Minibinder variants against a probable dihydroneopterin aldolase

The surface our binder covers, on the probable dihydroneopterin aldolase of Chlamydia pneumoniae, is an exposed strand edge beside a helix and a proline-rich loop, with aromatic side chains set among charged ones. All structures and outcomes here are a model's predictions, plausible but untested by experiment.

Target sequence: MIAIERYQLIISKFRMWLFLGCSVEERHFKQPVLISVTFSYNEVPSACLSDKLSDACCYLEVTSLIEEIANTKPYALIEHLANELFDSLVISFGDKASKIDLEVEKERPPVPNLLNPIKFTISKELCPSPVLSA

Starting 94-residue binder: NKVVNAYPGASVEAELEDNEITVTVDFFEDGKKVKRAVIDDFEIPEGAEVEDVYVKIEQDPNDPDNAYVTVFYKVGGLPYMDRREVNKSEAEPQ

Backbone model:
């Protein structure tokens, strides 16, 4: 086993009340939606050394961006909401992280026979592989 | 006061007190209440008072002892819903 330094900022289960889904009820009623974001770093982040907010993925700015994008419209598909959120996270914070993971979850979907939350996830490495840099 | 009941052999009622929603589900056998479930863990969005509460109960088509309970309400004029699953076999005996 090789020890590898790993640094992460985790924003876990940020709850929003959103119009999300295709059913009549989902079009007309807000439901609880949980949004989680993980920023991963392959090297010590500048913020760890500088203690400067401008060097960090500020979690207040992250949650504010999530609120802005999620409230732009009543989304029909969890996949589309997740894609719009992810694209915005990459644009705003992609220069500060080596990887971004996003999870969007319908906490209590109004679907018969569905016992657990519906989740959609997107994960993207933002740094080139060692092969590309060689 | 509004109830949409799609579960024969059960009844559902929603109460609003101190800006908190409580839902009670009663299960009946031969006209007698045999089980009760109480749902009081609804997390209300920050804002104005809750209003216009109503509740729906639906029987699980694949498990006759399982029910889906959906509460609908308004906060600040905006409509909300939240859902719980209730199983008769796990409900409190009466």

The binder's Pro79 and Met81 form backbone hydrogen bonds with target Lys30, laying strand against strand. We compare each candidate with the template, the best design so far, and mutations carry forward only when the template changes.

We begin with P45M, at a binder loop proline resting on target Trp17. The ranking hardly moves. Methionine finds no lasting contact, so the proline's packing seems dispensable.

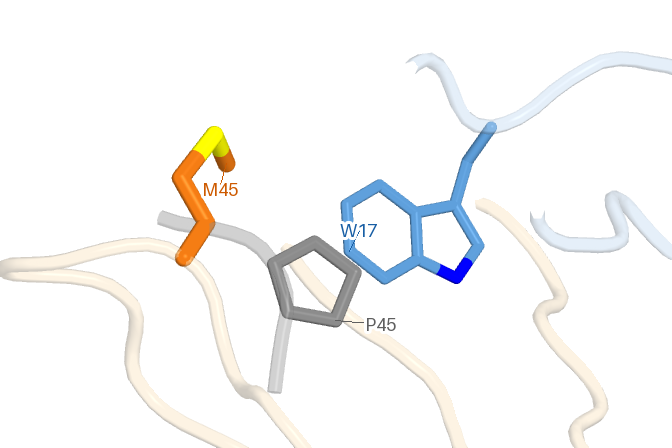
P45M beside target Trp17, with the old side chain gray, the new one orange and the target blue. In every panel, a dashed line is a polar contact in that particular model; the text counts only contacts that most of the models share.

Next, P45M joins Y80V and E85T. Binder Pro45 touches target Trp17; on the pairing strand, Tyr80 lies against target Trp17 and Lys30, while Glu85 has no stable partner. The predicted effect is negative. Val80 keeps both neighbors, and Met45 and Thr85 make no steady contact. Valine may cover the patch less well, but we cannot single out one mutation.

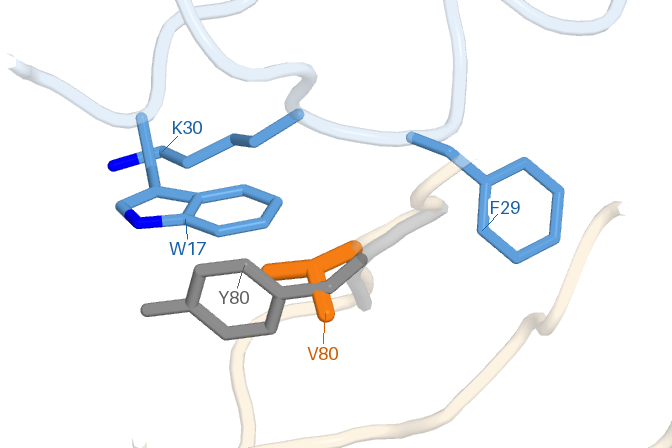
Y80V with target Trp17, Phe29 and Lys30.

F72L replaces a ring in the binder's sheet that packs against target Glu25 and Phe29. This candidate ranks far lower, and the model cannot place it reliably. Leucine is hydrophobic too, so the ring's flat face or reach probably matters.

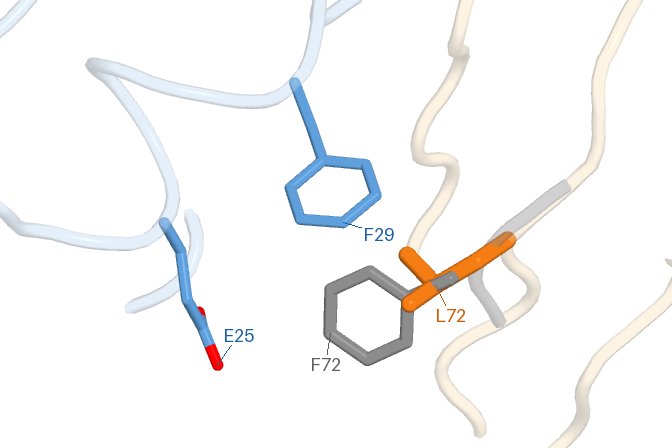
F72L with target Glu25 and Phe29.

Now consider P79V with R83Y, both on the pairing strand. Pro79 touches target Phe19 and Phe29 besides bonding to Lys30. Binder Arg83 lies along target Pro109, Pro110 and Val111, hydrogen bonding to that loop's backbone. The calculation strongly disfavors the pair. No dependable binding arrangement emerges, and either mutation could be responsible.

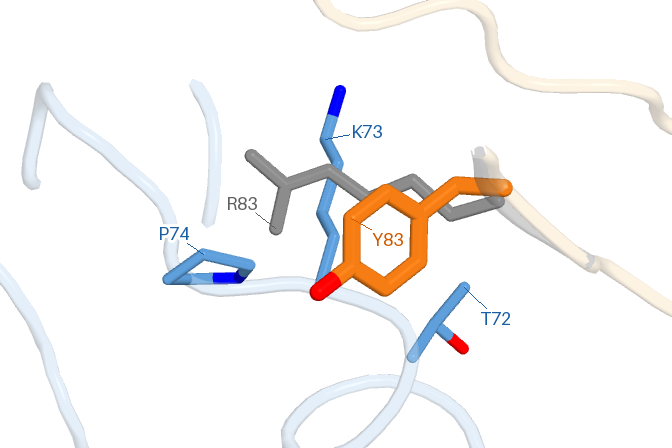
R83Y near target Thr72, Lys73 and Pro74, with the old binder laid onto the new pose.

R84A shortens a strand arginine that sits against target Arg108, positive beside positive. The predicted effect is neutral. Alanine only grazes Arg108, which gains a salt bridge and a backbone hydrogen bond with binder Asp41. Electrostatic relief may just offset lost packing.

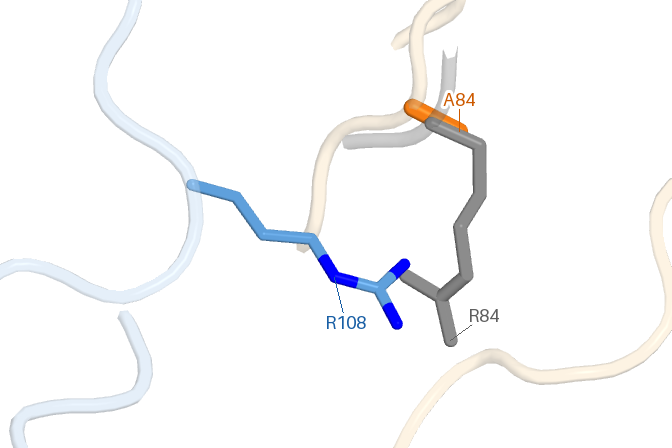
R84A with target Arg108.

The next candidate combines two strand mutations, F72Y and L78K. Phe72 rests on target Glu25 and Phe29, and Leu78 brushes target Lys30. It ranks level with the template. Tyr72 keeps the packing and hydrogen bonds to Glu25, while Lys78 brings a like charge near Lys30. These effects may cancel, or both may be small.

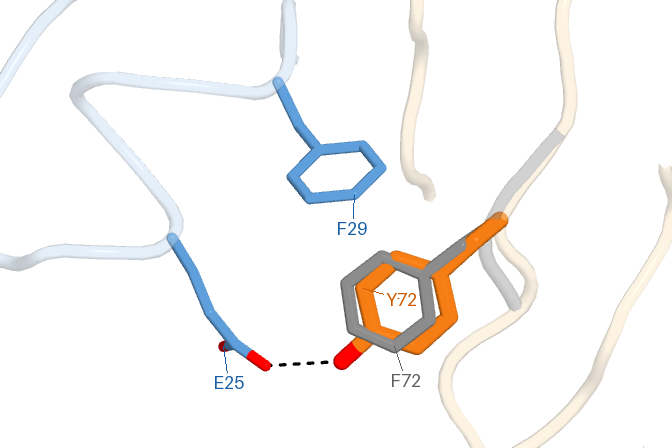
F72Y with target Glu25 and Phe29.

F72N puts a small amide in place of that same ring against target Glu25 and Phe29. By the model, this binder is much less likely to bind. Its placement is uncertain, plausibly because asparagine cannot supply aromatic packing.

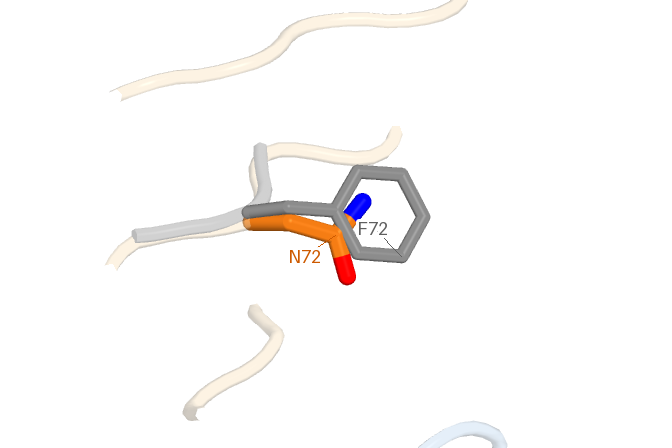
F72N, with the old binder laid onto the new pose and no target residue close enough to draw.

E43R reverses the charge of a binder loop glutamate that forms a salt bridge with target Arg15. The candidate ranks lower and has no reliable pose. Repulsion from the target's arginine is a reasonable guess.

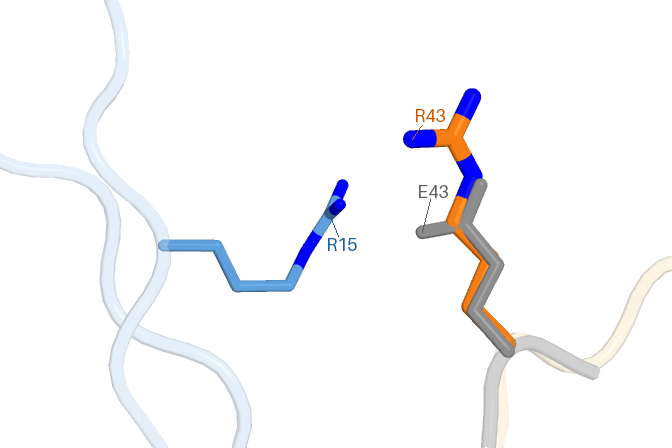
E43R with target Arg15.

E43L exchanges the same glutamate, target Arg15's partner, for a hydrophobic side chain. The predicted effect is strongly positive, and this becomes the template. Leucine nestles among target Arg15, Trp17, Pro32, Glu107 and Arg108, and binder Asp41 gains a backbone hydrogen bond to Arg108. Long charged side chains have hydrocarbon stems, and covering these together with the tryptophan and proline is apparently worth more than the salt bridge.

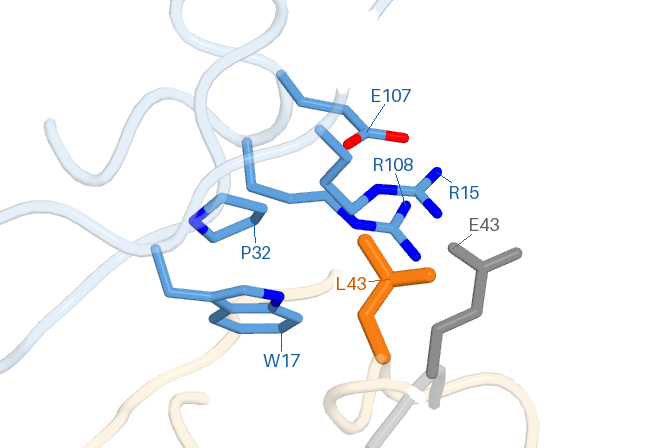
E43L with target Arg15, Trp17, Pro32, Glu107 and Arg108.

On this template we try E58A with F72Y. Glu58, in the binder's sheet, has no regular target contact; Phe72 meets target Glu25 and Phe29. The calculation shows no real preference. Tyrosine again hydrogen bonds to Glu25, but binder Lys56 loses its salt bridge there, perhaps an even trade.

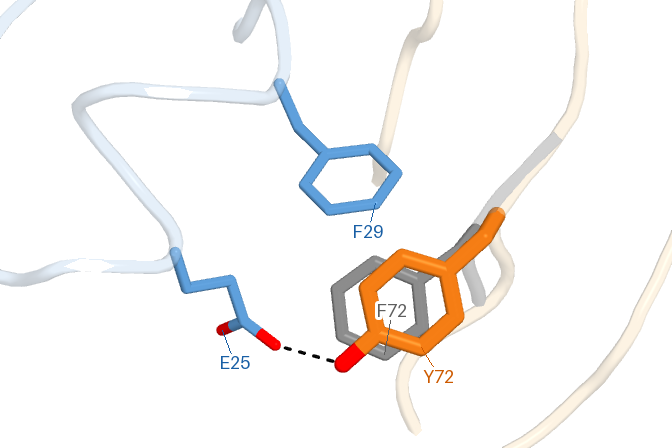
F72Y beside target Glu25 and Phe29.

L43E with R83Y changes the leucine in the patch around target Trp17 and the arginine now touching target Pro110. Together they are disfavored by the calculation. Glu43 recovers only the Arg15 salt bridge, Tyr83 lies against target Arg108, Pro109 and Pro110, and binder Asp82 loses its salt bridge to Arg108. Giving up leucine probably costs something, as we saw; the tyrosine's share is unclear.

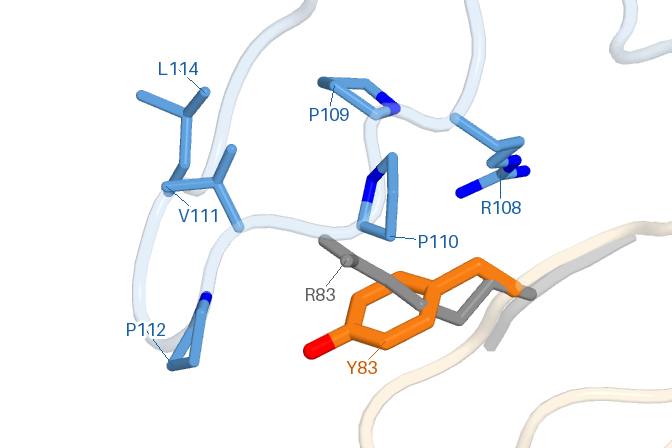
R83Y with target Arg108, Pro109, Pro110, Val111, Pro112 and Leu114.

P79V alone alters the proline that touches target Phe19 and Phe29 and pairs with Lys30. It ranks far lower. The binder moves, and Val79 pairs instead with the backbone of target Glu125 and Cys127. Perhaps a branched side chain fits poorly at the original strand edge.

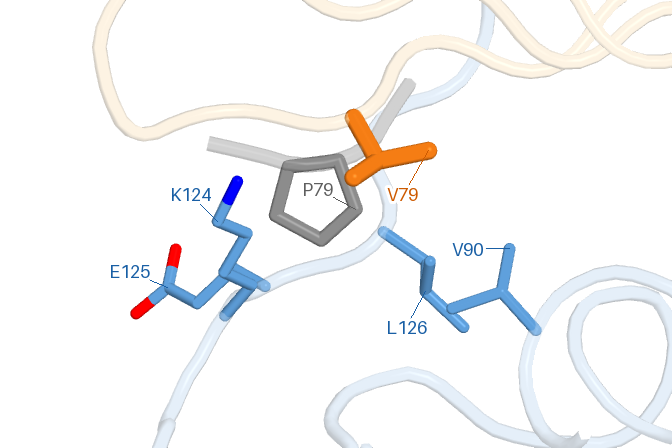
P79V near target Val90, Lys124, Glu125 and Leu126, with the old binder laid onto the new pose.

L43F enlarges the leucine seated among target Arg15, Trp17, Pro32, Glu107 and Arg108. Here the predicted effect is strongly negative. Phenylalanine reaches only Trp17, suggesting that the ring is too bulky or rigid to settle where leucine does.

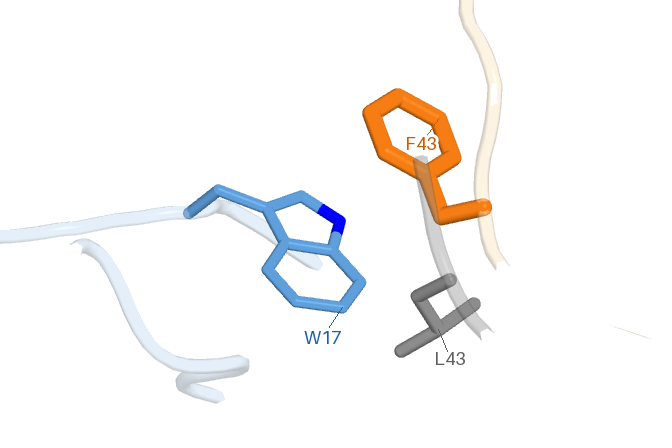
L43F with target Trp17, the old binder laid onto the new pose.

E85H changes a glutamate on the pairing strand that has no steady partner. By the model, this candidate is more likely to bind, and it becomes the template. Histidine just brushes target Leu115, while binder Asn66 gains a hydrogen bond to target Asn113. A mostly neutral ring may suit the leucine better than a charge does, though so light a contact explains little.

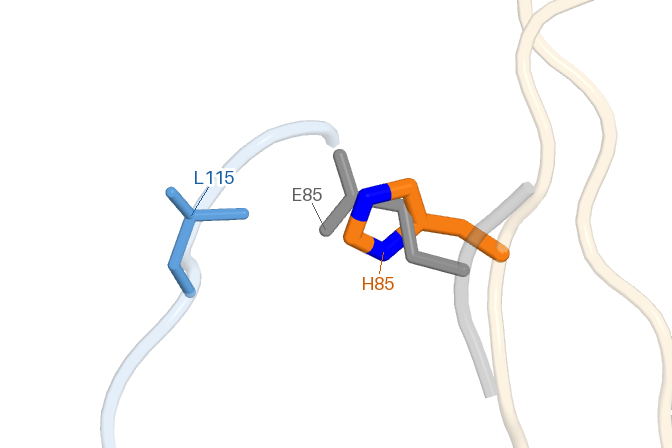
E85H with target Leu115.

V50I and D60N both fall in binder loops, where Val50 makes no lasting contact and Asp60 touches target Pro112. The pair ranks slightly higher and is carried forward. Asn60 still touches Pro112 and Ile50 stays out of contact, so the contacts leave this small gain unexplained.

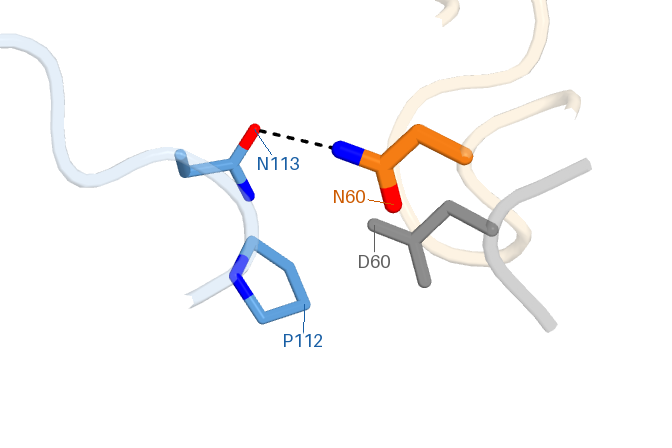
D60N with target Pro112 and Asn113.

Now we take I50V, Y68M and F72Y together. Ile50 has no target partner. In the binder's sheet, Tyr68 rests on target Pro112 and hydrogen bonds to the Val111 backbone, and Phe72 meets target Glu25 and Phe29. The calculation favors this candidate, our new template. Val50 remains out of contact, Met68 keeps Pro112 without the hydrogen bond, and Tyr72 adds its bond to Glu25. Since F72Y appeared in neutral candidates earlier, flexible methionine may be helping, but no variant isolates it.

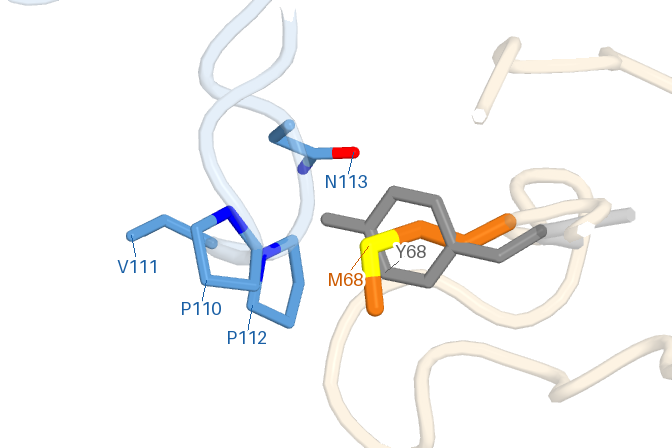
Y68M with target Pro110, Val111, Pro112 and Asn113.

Y80L replaces the strand tyrosine lying across target Trp17 and Lys30. Binding becomes much less likely, by the model. Leu80 touches only Trp17, and binder Leu43 loses target Arg15, Trp17 and Pro32. The tyrosine seems to support the neighboring packing as well as its own.

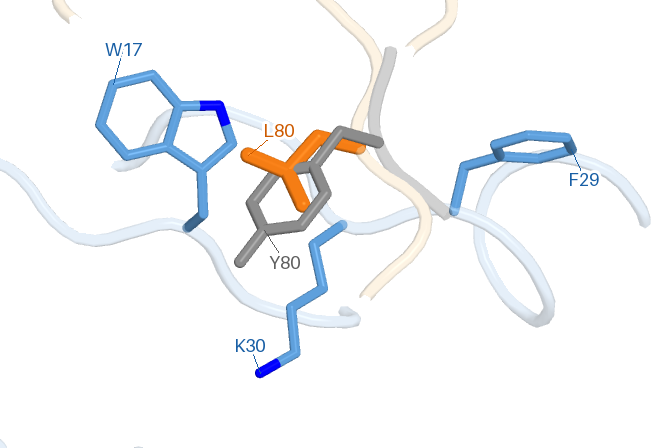
Y80L with target Trp17, Phe29 and Lys30.

P79G removes the ring of the proline that touches target Phe29 and pairs with Lys30. The ranking is essentially unchanged, so the template stays. Glycine gives up the packing but keeps the backbone hydrogen bond. Set beside valine, this suggests that unobstructed strand pairing matters more than proline itself.

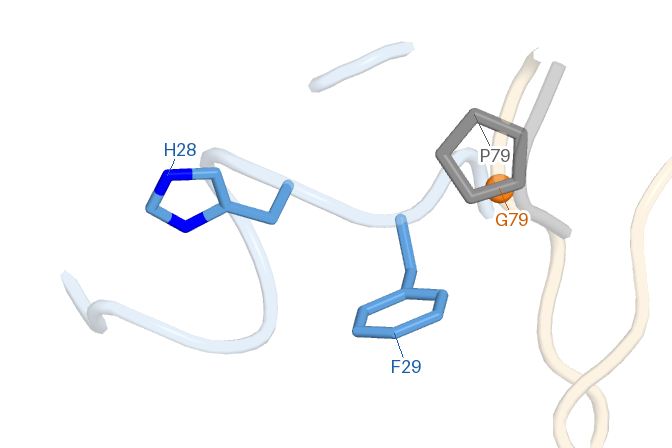
P79G with target His28 and Phe29.

The best design overall carries E43L, D60N, Y68M, F72Y and E85H. It ranks far above the start, and its interface is confidently predicted.

Final sequence: NKVVNAYPGASVEAELEDNEITVTVDFFEDGKKVKRAVIDDFLIPEGAEVEDVYVKIEQNPNDPDNAMVTVYYKVGGLPYMDRRHVNKSEAEPQ

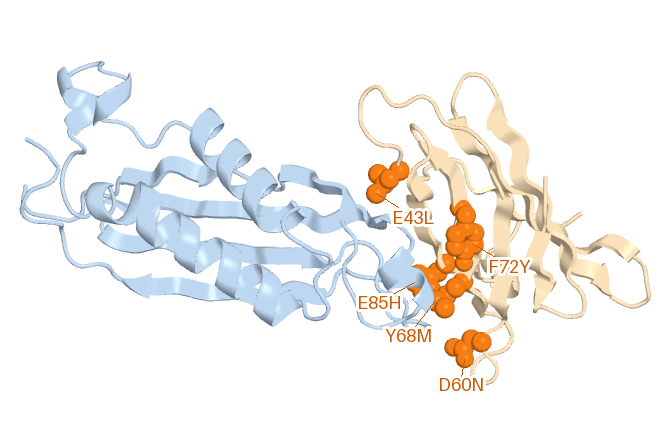
The final complex, with the target pale blue, the binder pale orange and side chains that differ from the start as orange spheres.

So what does this target want? The predictions favor a binder strand paired with target Lys30 through positions 79 and 81, with proline or glycine at 79. Around it they favor leucine at binder position 43 and tyrosine at 80, both on target Trp17, and phenylalanine or tyrosine at 72 against target Glu25 and Phe29. Along the target's proline-rich loop they favor binder His85, with less direct support for Met68 and Asn60. Binder Asp82 and Arg83 supply modelled salt bridges, though neither is varied alone.

The predictions argue against a charged residue or phenylalanine at binder position 43, valine at 79, and loss of the aromatic ring at 72 or 80. Despite this surface's many charges, the largest predicted gain comes from a hydrophobic side chain of fitting size.